Student: The target is phosphocarrier protein HPr from Aquisphaera: METRVDADAECPAPVARREVTIVNAYGLHMRPSTRFVKLAGTFRSDVWVDFRGARANGKSLLEMTCLGAEHGTSLEIEAKGPDAEQAVAALAELVAAGFHMDDENS

The starting design is a 78-residue minibinder: SKISEKEFEDLLEDLIRIVRKSKDPELKKKADKIYVKYFDKDEDNPEKFLERLLKLFKEFGDKAAIRFVRRIIALIRQ

Here is the predicted structure of the unmutated complex.
Amino acid sequence: METRVDADAECPAPVARREVTIVNAYGLHMRPSTRFVKLAGTFRSDVWVDFRGARANGKSLLEMTCLGAEHGTSLEIEAKGPDAEQAVAALAELVAAGFHMDDENS
Amino acid sequence: SKISEKEFEDLLEDLIRIVRKSKDPELKKKADKIYVKYFDKDEDNPEKFLERLLKLFKEFGDKAAIRFVRRIIALIRQ
Repeated sequence: METRVDADAECPAPVARREVTIVNAYGLHMRPSTRFVKLAGTFRSDVWVDFRGARANGKSLLEMTCLGAEHGTSLEIEAKGPDAEQAVAALAELVAAGFHMDDENS
Repeated sequence: SKISEKEFEDLLEDLIRIVRKSKDPELKKKADKIYVKYFDKDEDNPEKFLERLLKLFKEFGDKAAIRFVRRIIALIRQ
């Protein structure tokens, strides 16, 4: 009779997803992309962003900027790793706050 | 003579599209780090940033990126 649980069972890394809408006037240009990438880099999880069938590494400024997501369009944030839920929650909050781009009112 | 901040950032986004097409993933990774460092904050010296990119592109022999970044350098020095 074994008291240990067999550790060979598959324990997939947590995956989290969140759909968010771009609310800042100029969309996902280089400055908001930088803020996203910097925040994503503080999490251990891998991060991706999907937009209209394109997929960007959420920790790559080049890939994020090239998504070209505009005001009023939606992104899907996906994270995989030990802090996946915290990552998508924080990143979704950043997107919903317009990436804190205070000068994009017009 | 000098370009606006928005015009400068638009040119940097155009350069991103050139770099994205590079066949060398190590060039793209290193360029990515240089871009992130520049826009993170407080390192707001555009000439040093562009010179770092130029050095990188010369190291990898990416002629299109070299030509484009040299054009940006010329525009900000007008």

Where do they meet?

Tutor: Every structure and outcome here is computed, without experimental confirmation. The binder's first two helices cover a largely helical site, where the target offers hydrophobic Met30, Leu61 and Leu62, with positively charged Arg31 and Lys38 alongside. All mutations are in the binder, and the starting design is our initial running best.

Student: What happens to predicted binding with glutamate 9 to alanine, leucine 12 to valine and glutamate 13 to alanine?

Tutor: It likely drops sharply. These helix 1 side chains all shrink around target Met30. Position 9 loses its salt bridge to target Arg31, Val12 only grazes Met30, and position 13 loses its packing and its hydrogen bond to Met30's backbone. New contacts elsewhere apparently cannot compensate.

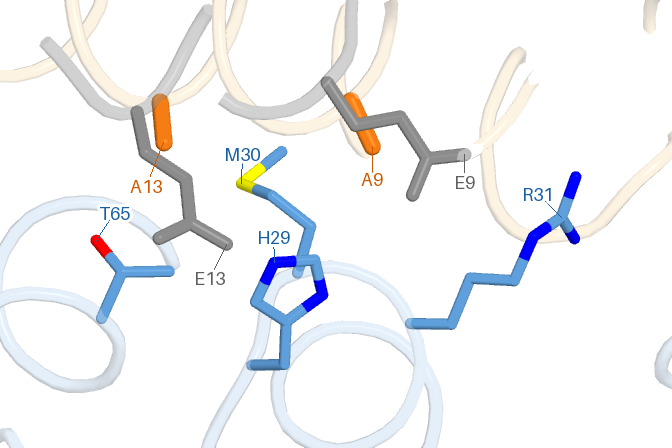
Glutamates 9 and 13 to alanine near target Met30 and Arg31, with old side chains gray, new ones orange and target residues blue. These views use one predicted model apiece and draw its polar contacts as dashes; a bond that most other predictions lack is treated as absent in the text.

Student: Is aspartate 32 to glutamate likely to gain or lose affinity?

Tutor: Likely to lose it. In helix 2, Asp32 hydrogen-bonds to target Ser60 and the backbone of Leu61 and Leu62. Glutamate keeps the charge but loses the Leu61 bond, suggesting it is too long for this spot.

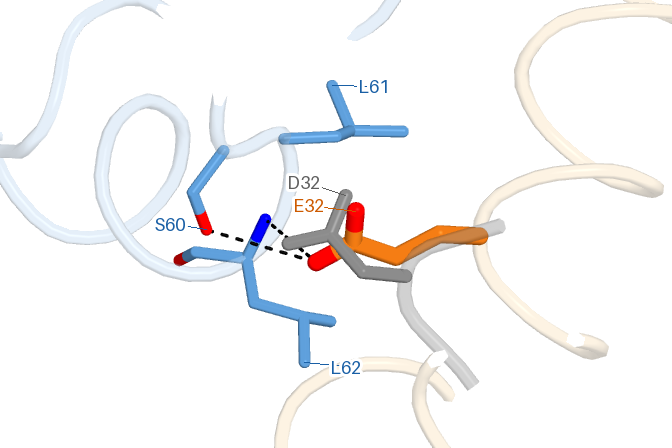
Aspartate 32 to glutamate beside target Ser60, Leu61 and Leu62.

Student: Does aspartate 40 to leucine give better predicted affinity than the running best?

Tutor: No, predicted affinity is about equal. This helix 2 position trades its salt bridge with target Lys38 for packing against Thr34 and Lys38, so the charge pair seems replaceable. Asp40 stays.

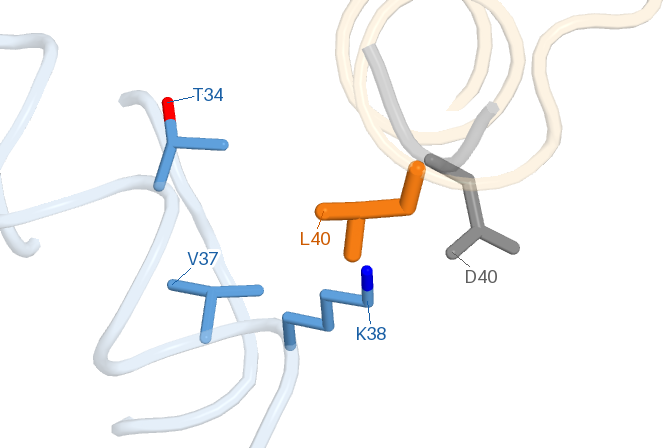
Aspartate 40 to leucine near target Thr34 and Lys38, with the old binder laid onto the new pose.

Student: What does glutamate 9 to proline do to modelled binding?

Tutor: It likely falls steeply, and no reliable bound arrangement emerges. Proline cannot replace the salt bridge to target Arg31 and, lacking a backbone amide hydrogen, may disrupt helix 1.

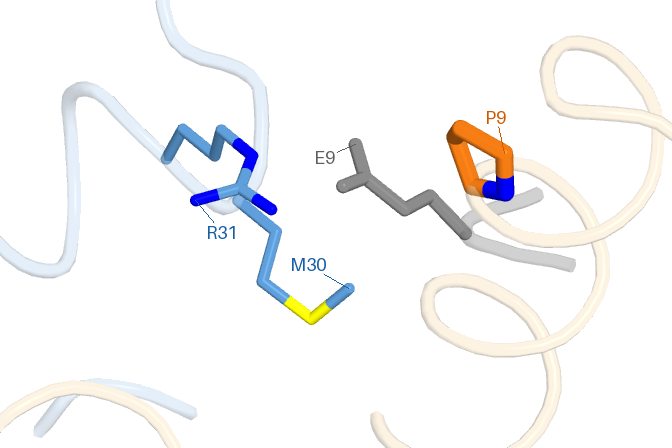
Glutamate 9 to proline near target Met30 and Arg31, with the variant laid onto the earlier pose.

Student: Are lysine 6 to arginine, isoleucine 16 to valine and aspartate 32 to asparagine expected to gain or lose affinity?

Tutor: They likely gain, and this becomes the running best. Position 6 stays off the interface. In helix 1, Val16 keeps target Leu62 but releases Met30 and Thr65. Asn32 loses the Ser60 hydrogen bond but keeps the backbone bonds to Leu61 and Leu62. A neutral amide may be cheaper to bury than a carboxylate, though no mutation is isolated.

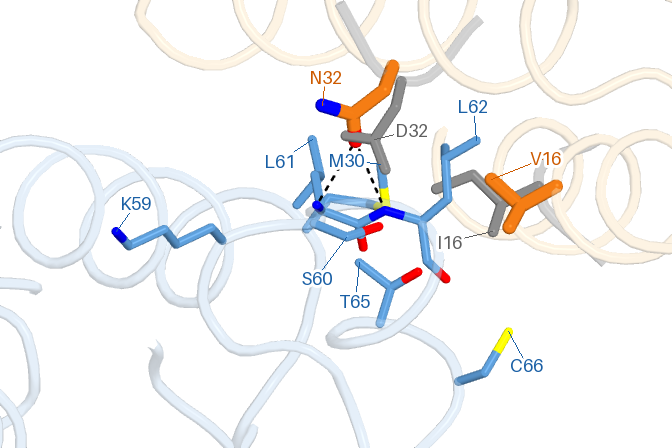
Aspartate 32 to asparagine and isoleucine 16 to valine near target Met30, Ser60, Leu61 and Leu62.

Student: Do glutamate 5 to tyrosine, arginine 6 to asparagine and tyrosine 35 to phenylalanine improve computed affinity?

Tutor: No, predicted affinity is much poorer. Helix 1 loses Glu5's salt bridge to target Arg31, while position 6 remains uninvolved. In helix 2, Phe35 keeps target Leu62 but loses Met30. The missing salt bridge is a plausible cause.

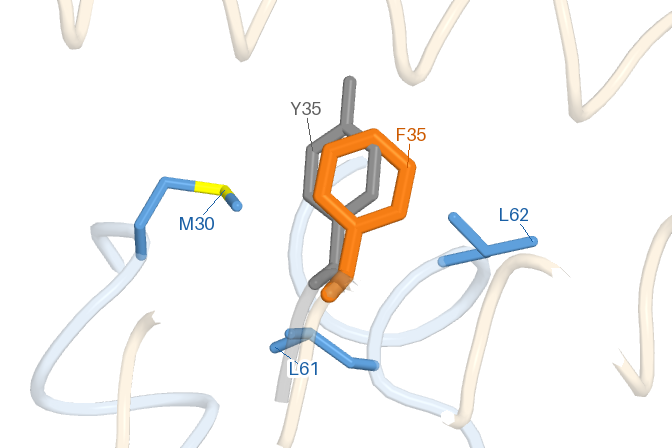
Tyrosine 35 to phenylalanine beside target Met30, Leu61 and Leu62.

Student: How does predicted binding respond to arginine 6 to tyrosine, tyrosine 35 to methionine and lysine 41 to aspartate?

Tutor: It likely stays put. Tyr6 makes no lasting contact, and Met35 merely brushes target Leu61 and Leu62, where the ring rested on Met30 and Leu62. Removing loop residue Lys41's positive charge near target Arg31 might offset that looser fit. None is kept.

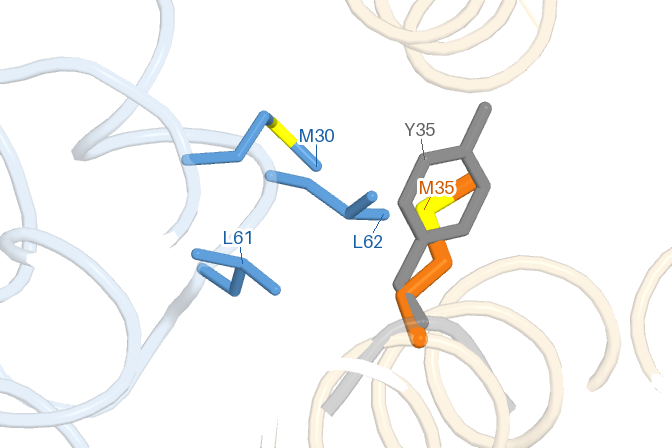
Tyrosine 35 to methionine beside target Met30, Leu61 and Leu62.

Student: Is modelled affinity gained or lost with glutamate 5 to glutamine, alanine 31 to leucine and lysine 41 to glutamate?

Tutor: Likely lost. Neutral Gln5 cannot form the salt bridge to target Arg31. Glu41 makes no contact, although binder Glu43 now pairs with that arginine. The binder's new Leu31, in helix 2, leans on target Leu62 while Asn32 loses hold of it, perhaps through crowding.

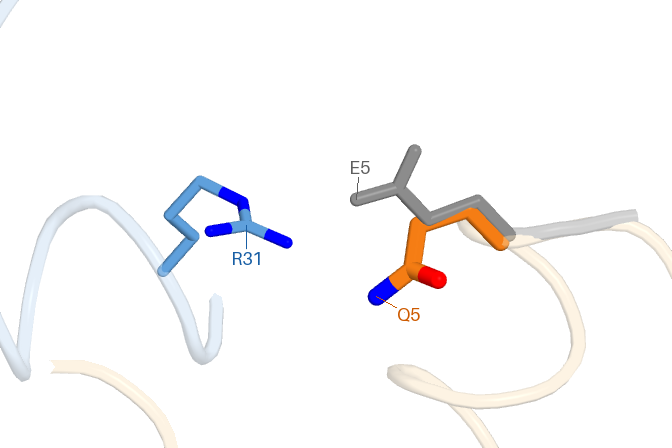
Glutamate 5 to glutamine near target Arg31, with the old binder laid onto the new pose.

Student: Do valine 19 to tyrosine, lysine 28 to isoleucine and aspartate 40 to glutamine beat the running best?

Tutor: No, expected affinity is far poorer, with no trustworthy pose. Val19 in helix 1 and Lys28 in helix 2 both skim target Leu62, and Asp40 pairs with Lys38. Since leucine is tolerated at 40, the mutations around Leu62 look more suspect; tyrosine may not fit.

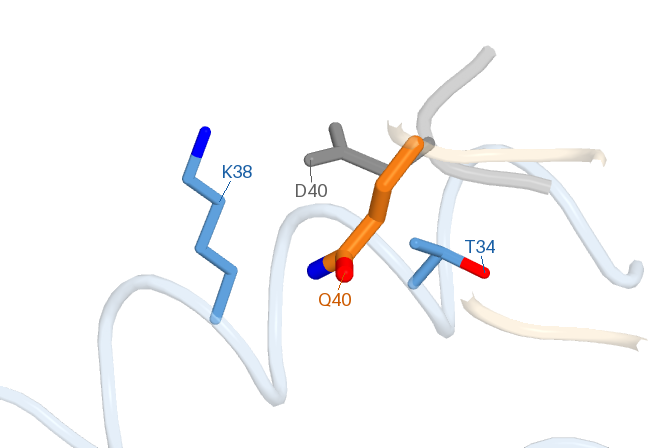
Aspartate 40 to glutamine near target Thr34 and Lys38.

Student: What happens with arginine 17 to phenylalanine, aspartate 40 to glutamate and lysine 41 to leucine?

Tutor: Binding likely goes down a long way. Phe17 in helix 1 presses on target Cys66, which arginine only brushed. Glu40 lies against target Thr34 and Lys38 without the salt bridge, and Leu41 makes no contact. These changes don't explain so large a loss.

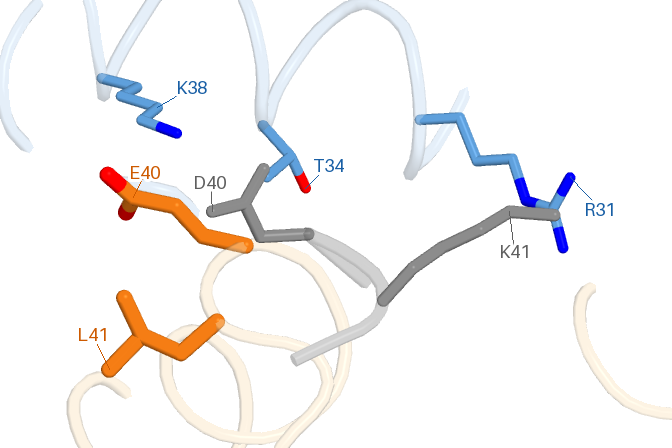
Aspartate 40 to glutamate and lysine 41 to leucine near target Arg31, Thr34 and Lys38.

Student: Is aspartate 44 to proline expected to gain or lose affinity?

Tutor: Likely neither. This loop position has no stable target contact either way, and the loop seems to accommodate proline's rigidity. The running best stands.

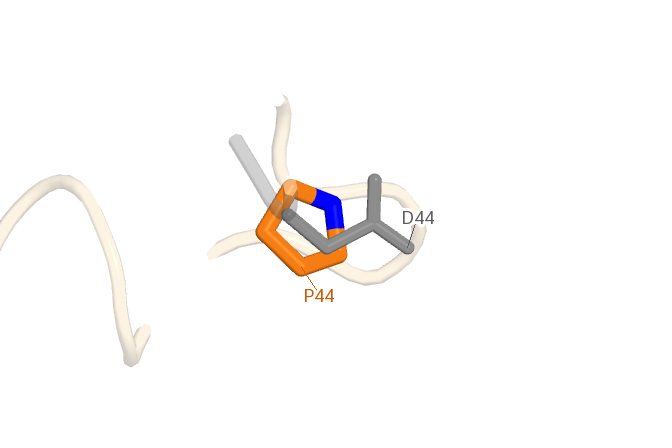
Aspartate 44 to proline, with no target residue close enough to draw.

Student: Does arginine 20 to leucine give better computed affinity?

Tutor: Yes, predicted affinity is better, making this the running best. In helix 1, Arg20 rests on target Cys66, whereas leucine settles against Leu62 and Glu63. A compact hydrophobic side chain probably covers Leu62 better than a long, charged one.

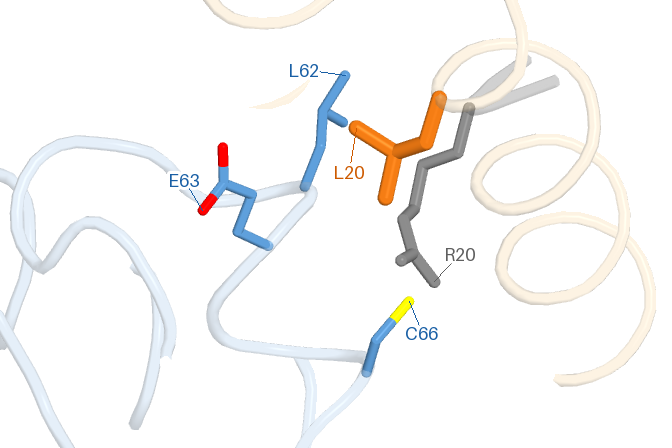
Arginine 20 to leucine beside target Leu62, Glu63 and Cys66.

Student: What do glutamate 13 to methionine, isoleucine 34 to glutamate and aspartate 40 to serine do to predicted binding?

Tutor: It likely holds steady. Met13 adds target Thr65 to the existing Met30 contact, and position 34 in helix 2 stays off the interface. Ser40 still touches target Lys38, without the salt bridge. Gains and losses may cancel, and none is kept.

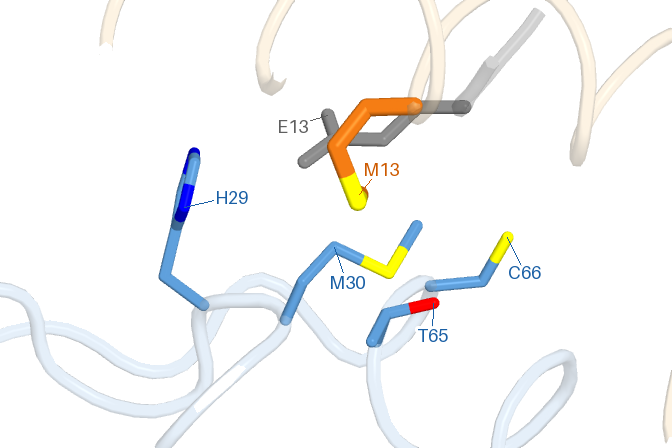
Glutamate 13 to methionine near target Met30 and Thr65.

Student: Would glutamate 9 to phenylalanine, tyrosine 35 to aspartate and aspartate 40 to valine raise or lower predicted affinity?

Tutor: They are predicted to lower it greatly, leaving no dependable pose. Glu9 contacts target Met30, Tyr35 covers Met30 and Leu62, and Asp40 pairs with Lys38. Putting aspartate's charge against that hydrophobic patch is a plausible cause, though the other mutations may contribute.

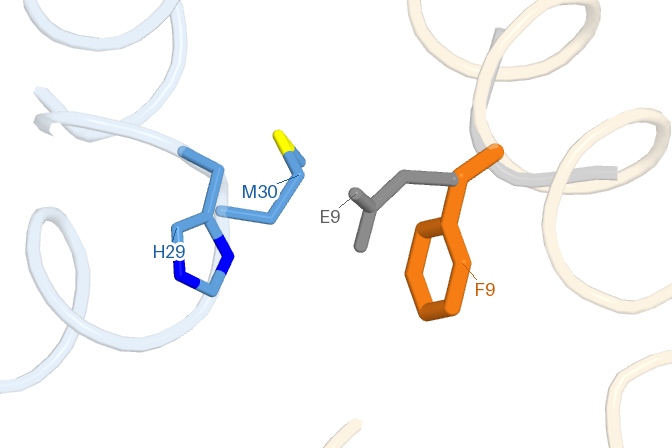
Glutamate 9 to phenylalanine near target His29 and Met30, with the variant laid onto the earlier pose.

Student: Do glutamate 13 to methionine, leucine 20 to phenylalanine and lysine 28 to glutamine improve on the running best?

Tutor: No, predicted affinity is poorer. Met13 contacts target His29 as well as Met30, and Gln28 skims Leu62 as lysine does. Phe20 meets target Glu63 and Cys66 but gives up Leu62, which suggests that shape matters here as well as hydrophobicity.

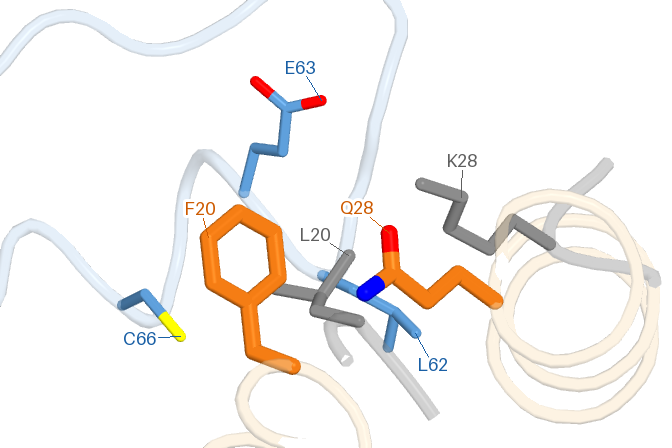
Leucine 20 to phenylalanine and lysine 28 to glutamine near target Leu62, Glu63 and Cys66.

Student: What happens with tyrosine 35 to phenylalanine alone?

Tutor: Binding likely stays put, so the running best is unchanged. Both rings sit against target Met30 and Leu62, making the hydroxyl look dispensable. That also points away from Phe35 as the cause of the earlier large loss.

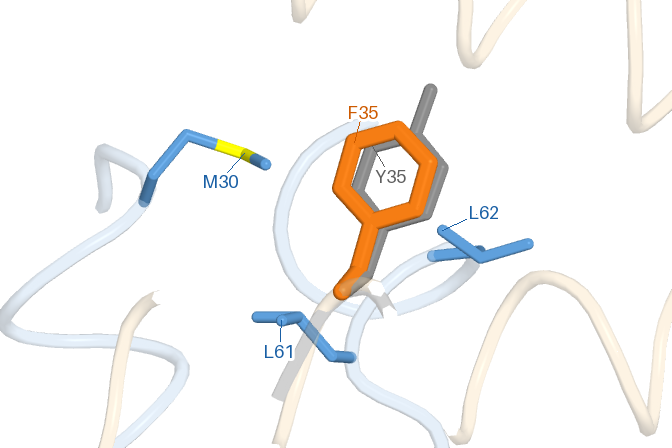
Tyrosine 35 to phenylalanine near target Met30, Leu61 and Leu62.

Student: Is predicted affinity gained or lost with tyrosine 35 to phenylalanine, lysine 41 to glutamine and aspartate 44 to proline?

Tutor: Likely gained, and all three enter the running best. Phe35 keeps target Leu62 but loses Met30, and Pro44 stays clear of the target. Gln41 grazes target Arg31 without lysine's like charge. Phe35 and Pro44 each change little alone, so relieved repulsion is plausible. However, Gln41 is not isolated, and other replacements of Lys41 come in candidates with no predicted gain.

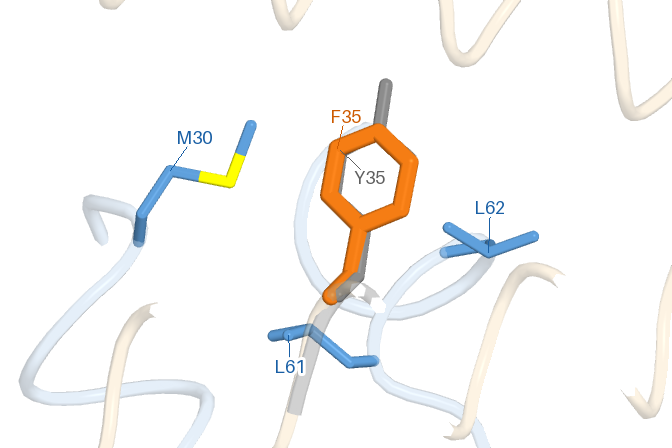
Tyrosine 35 to phenylalanine with target Met30, Leu61 and Leu62.

Student: Do proline 25 to glutamine, aspartate 40 to serine and aspartate 42 to proline give better modelled affinity?

Tutor: No, expected affinity is about equal. Position 25 in helix 2 and loop position 42 remain off the interface. Ser40 replaces the salt bridge to target Lys38 with a hydrogen bond, which apparently suffices. None is kept.

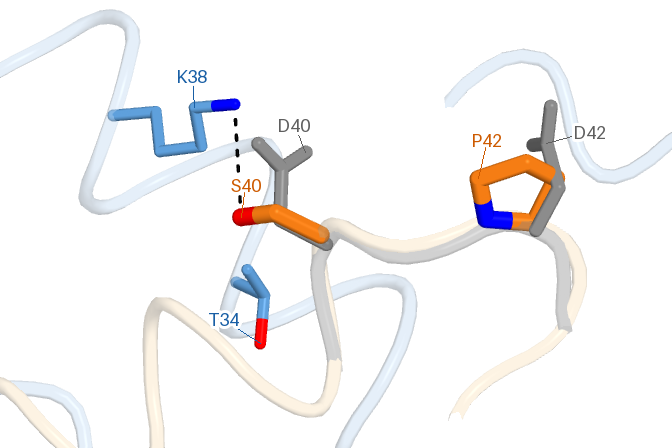
Aspartate 40 to serine and aspartate 42 to proline, with target Thr34 and Lys38.

Student: Which design is best overall?

Tutor: The one carrying Arg6, Val16, Leu20, Asn32, Phe35, Gln41 and Pro44, with a confidently modelled interface and much better predicted binding than the start: SKISEREFEDLLEDLVRIVLKSKDPELKKKANKIFVKYFDQDEPNPEKFLERLLKLFKEFGDKAAIRFVRRIIALIRQ

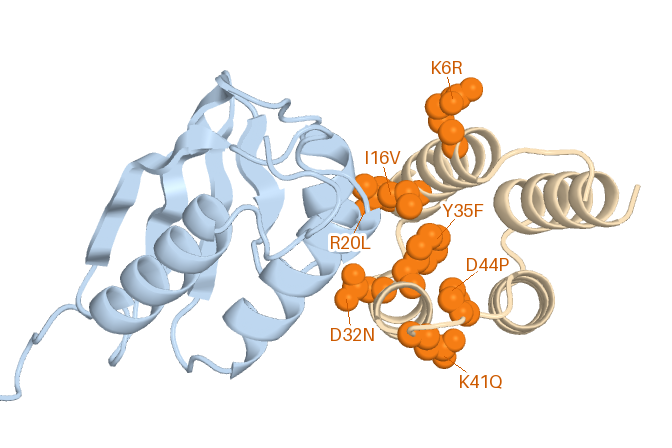
The final complex, with the target pale blue, the binder pale orange and side chains that differ from the start as orange spheres.

Student: So what does this target want from a binder?

Tutor: The predictions favor hydrophobic cover for target Leu62, supplied by binder Val16, Leu20 and Phe35, with leucine at 20 the clearest single gain. They also favor a short polar side chain at 32, here asparagine, hydrogen-bonding to the backbone of target Leu61 and Leu62. Binder Val36 lies against target Leu61 and Lys38, and Phe39 covers Met30 and Thr34, though neither is varied. Binder Asp40 pairs with target Lys38, but leucine or serine appears acceptable.

Near target Arg31, the predictions lean toward keeping binder Glu5 and Glu9, although neither holds a steady contact in the final model, and toward neutral glutamine at 41. They disfavor proline at 9 and glutamate at 32. Less certainly, since these come in combinations, they argue against shrinking positions 9, 12 and 13 together, bulky rings at 19 or 20, and a negative charge at 35.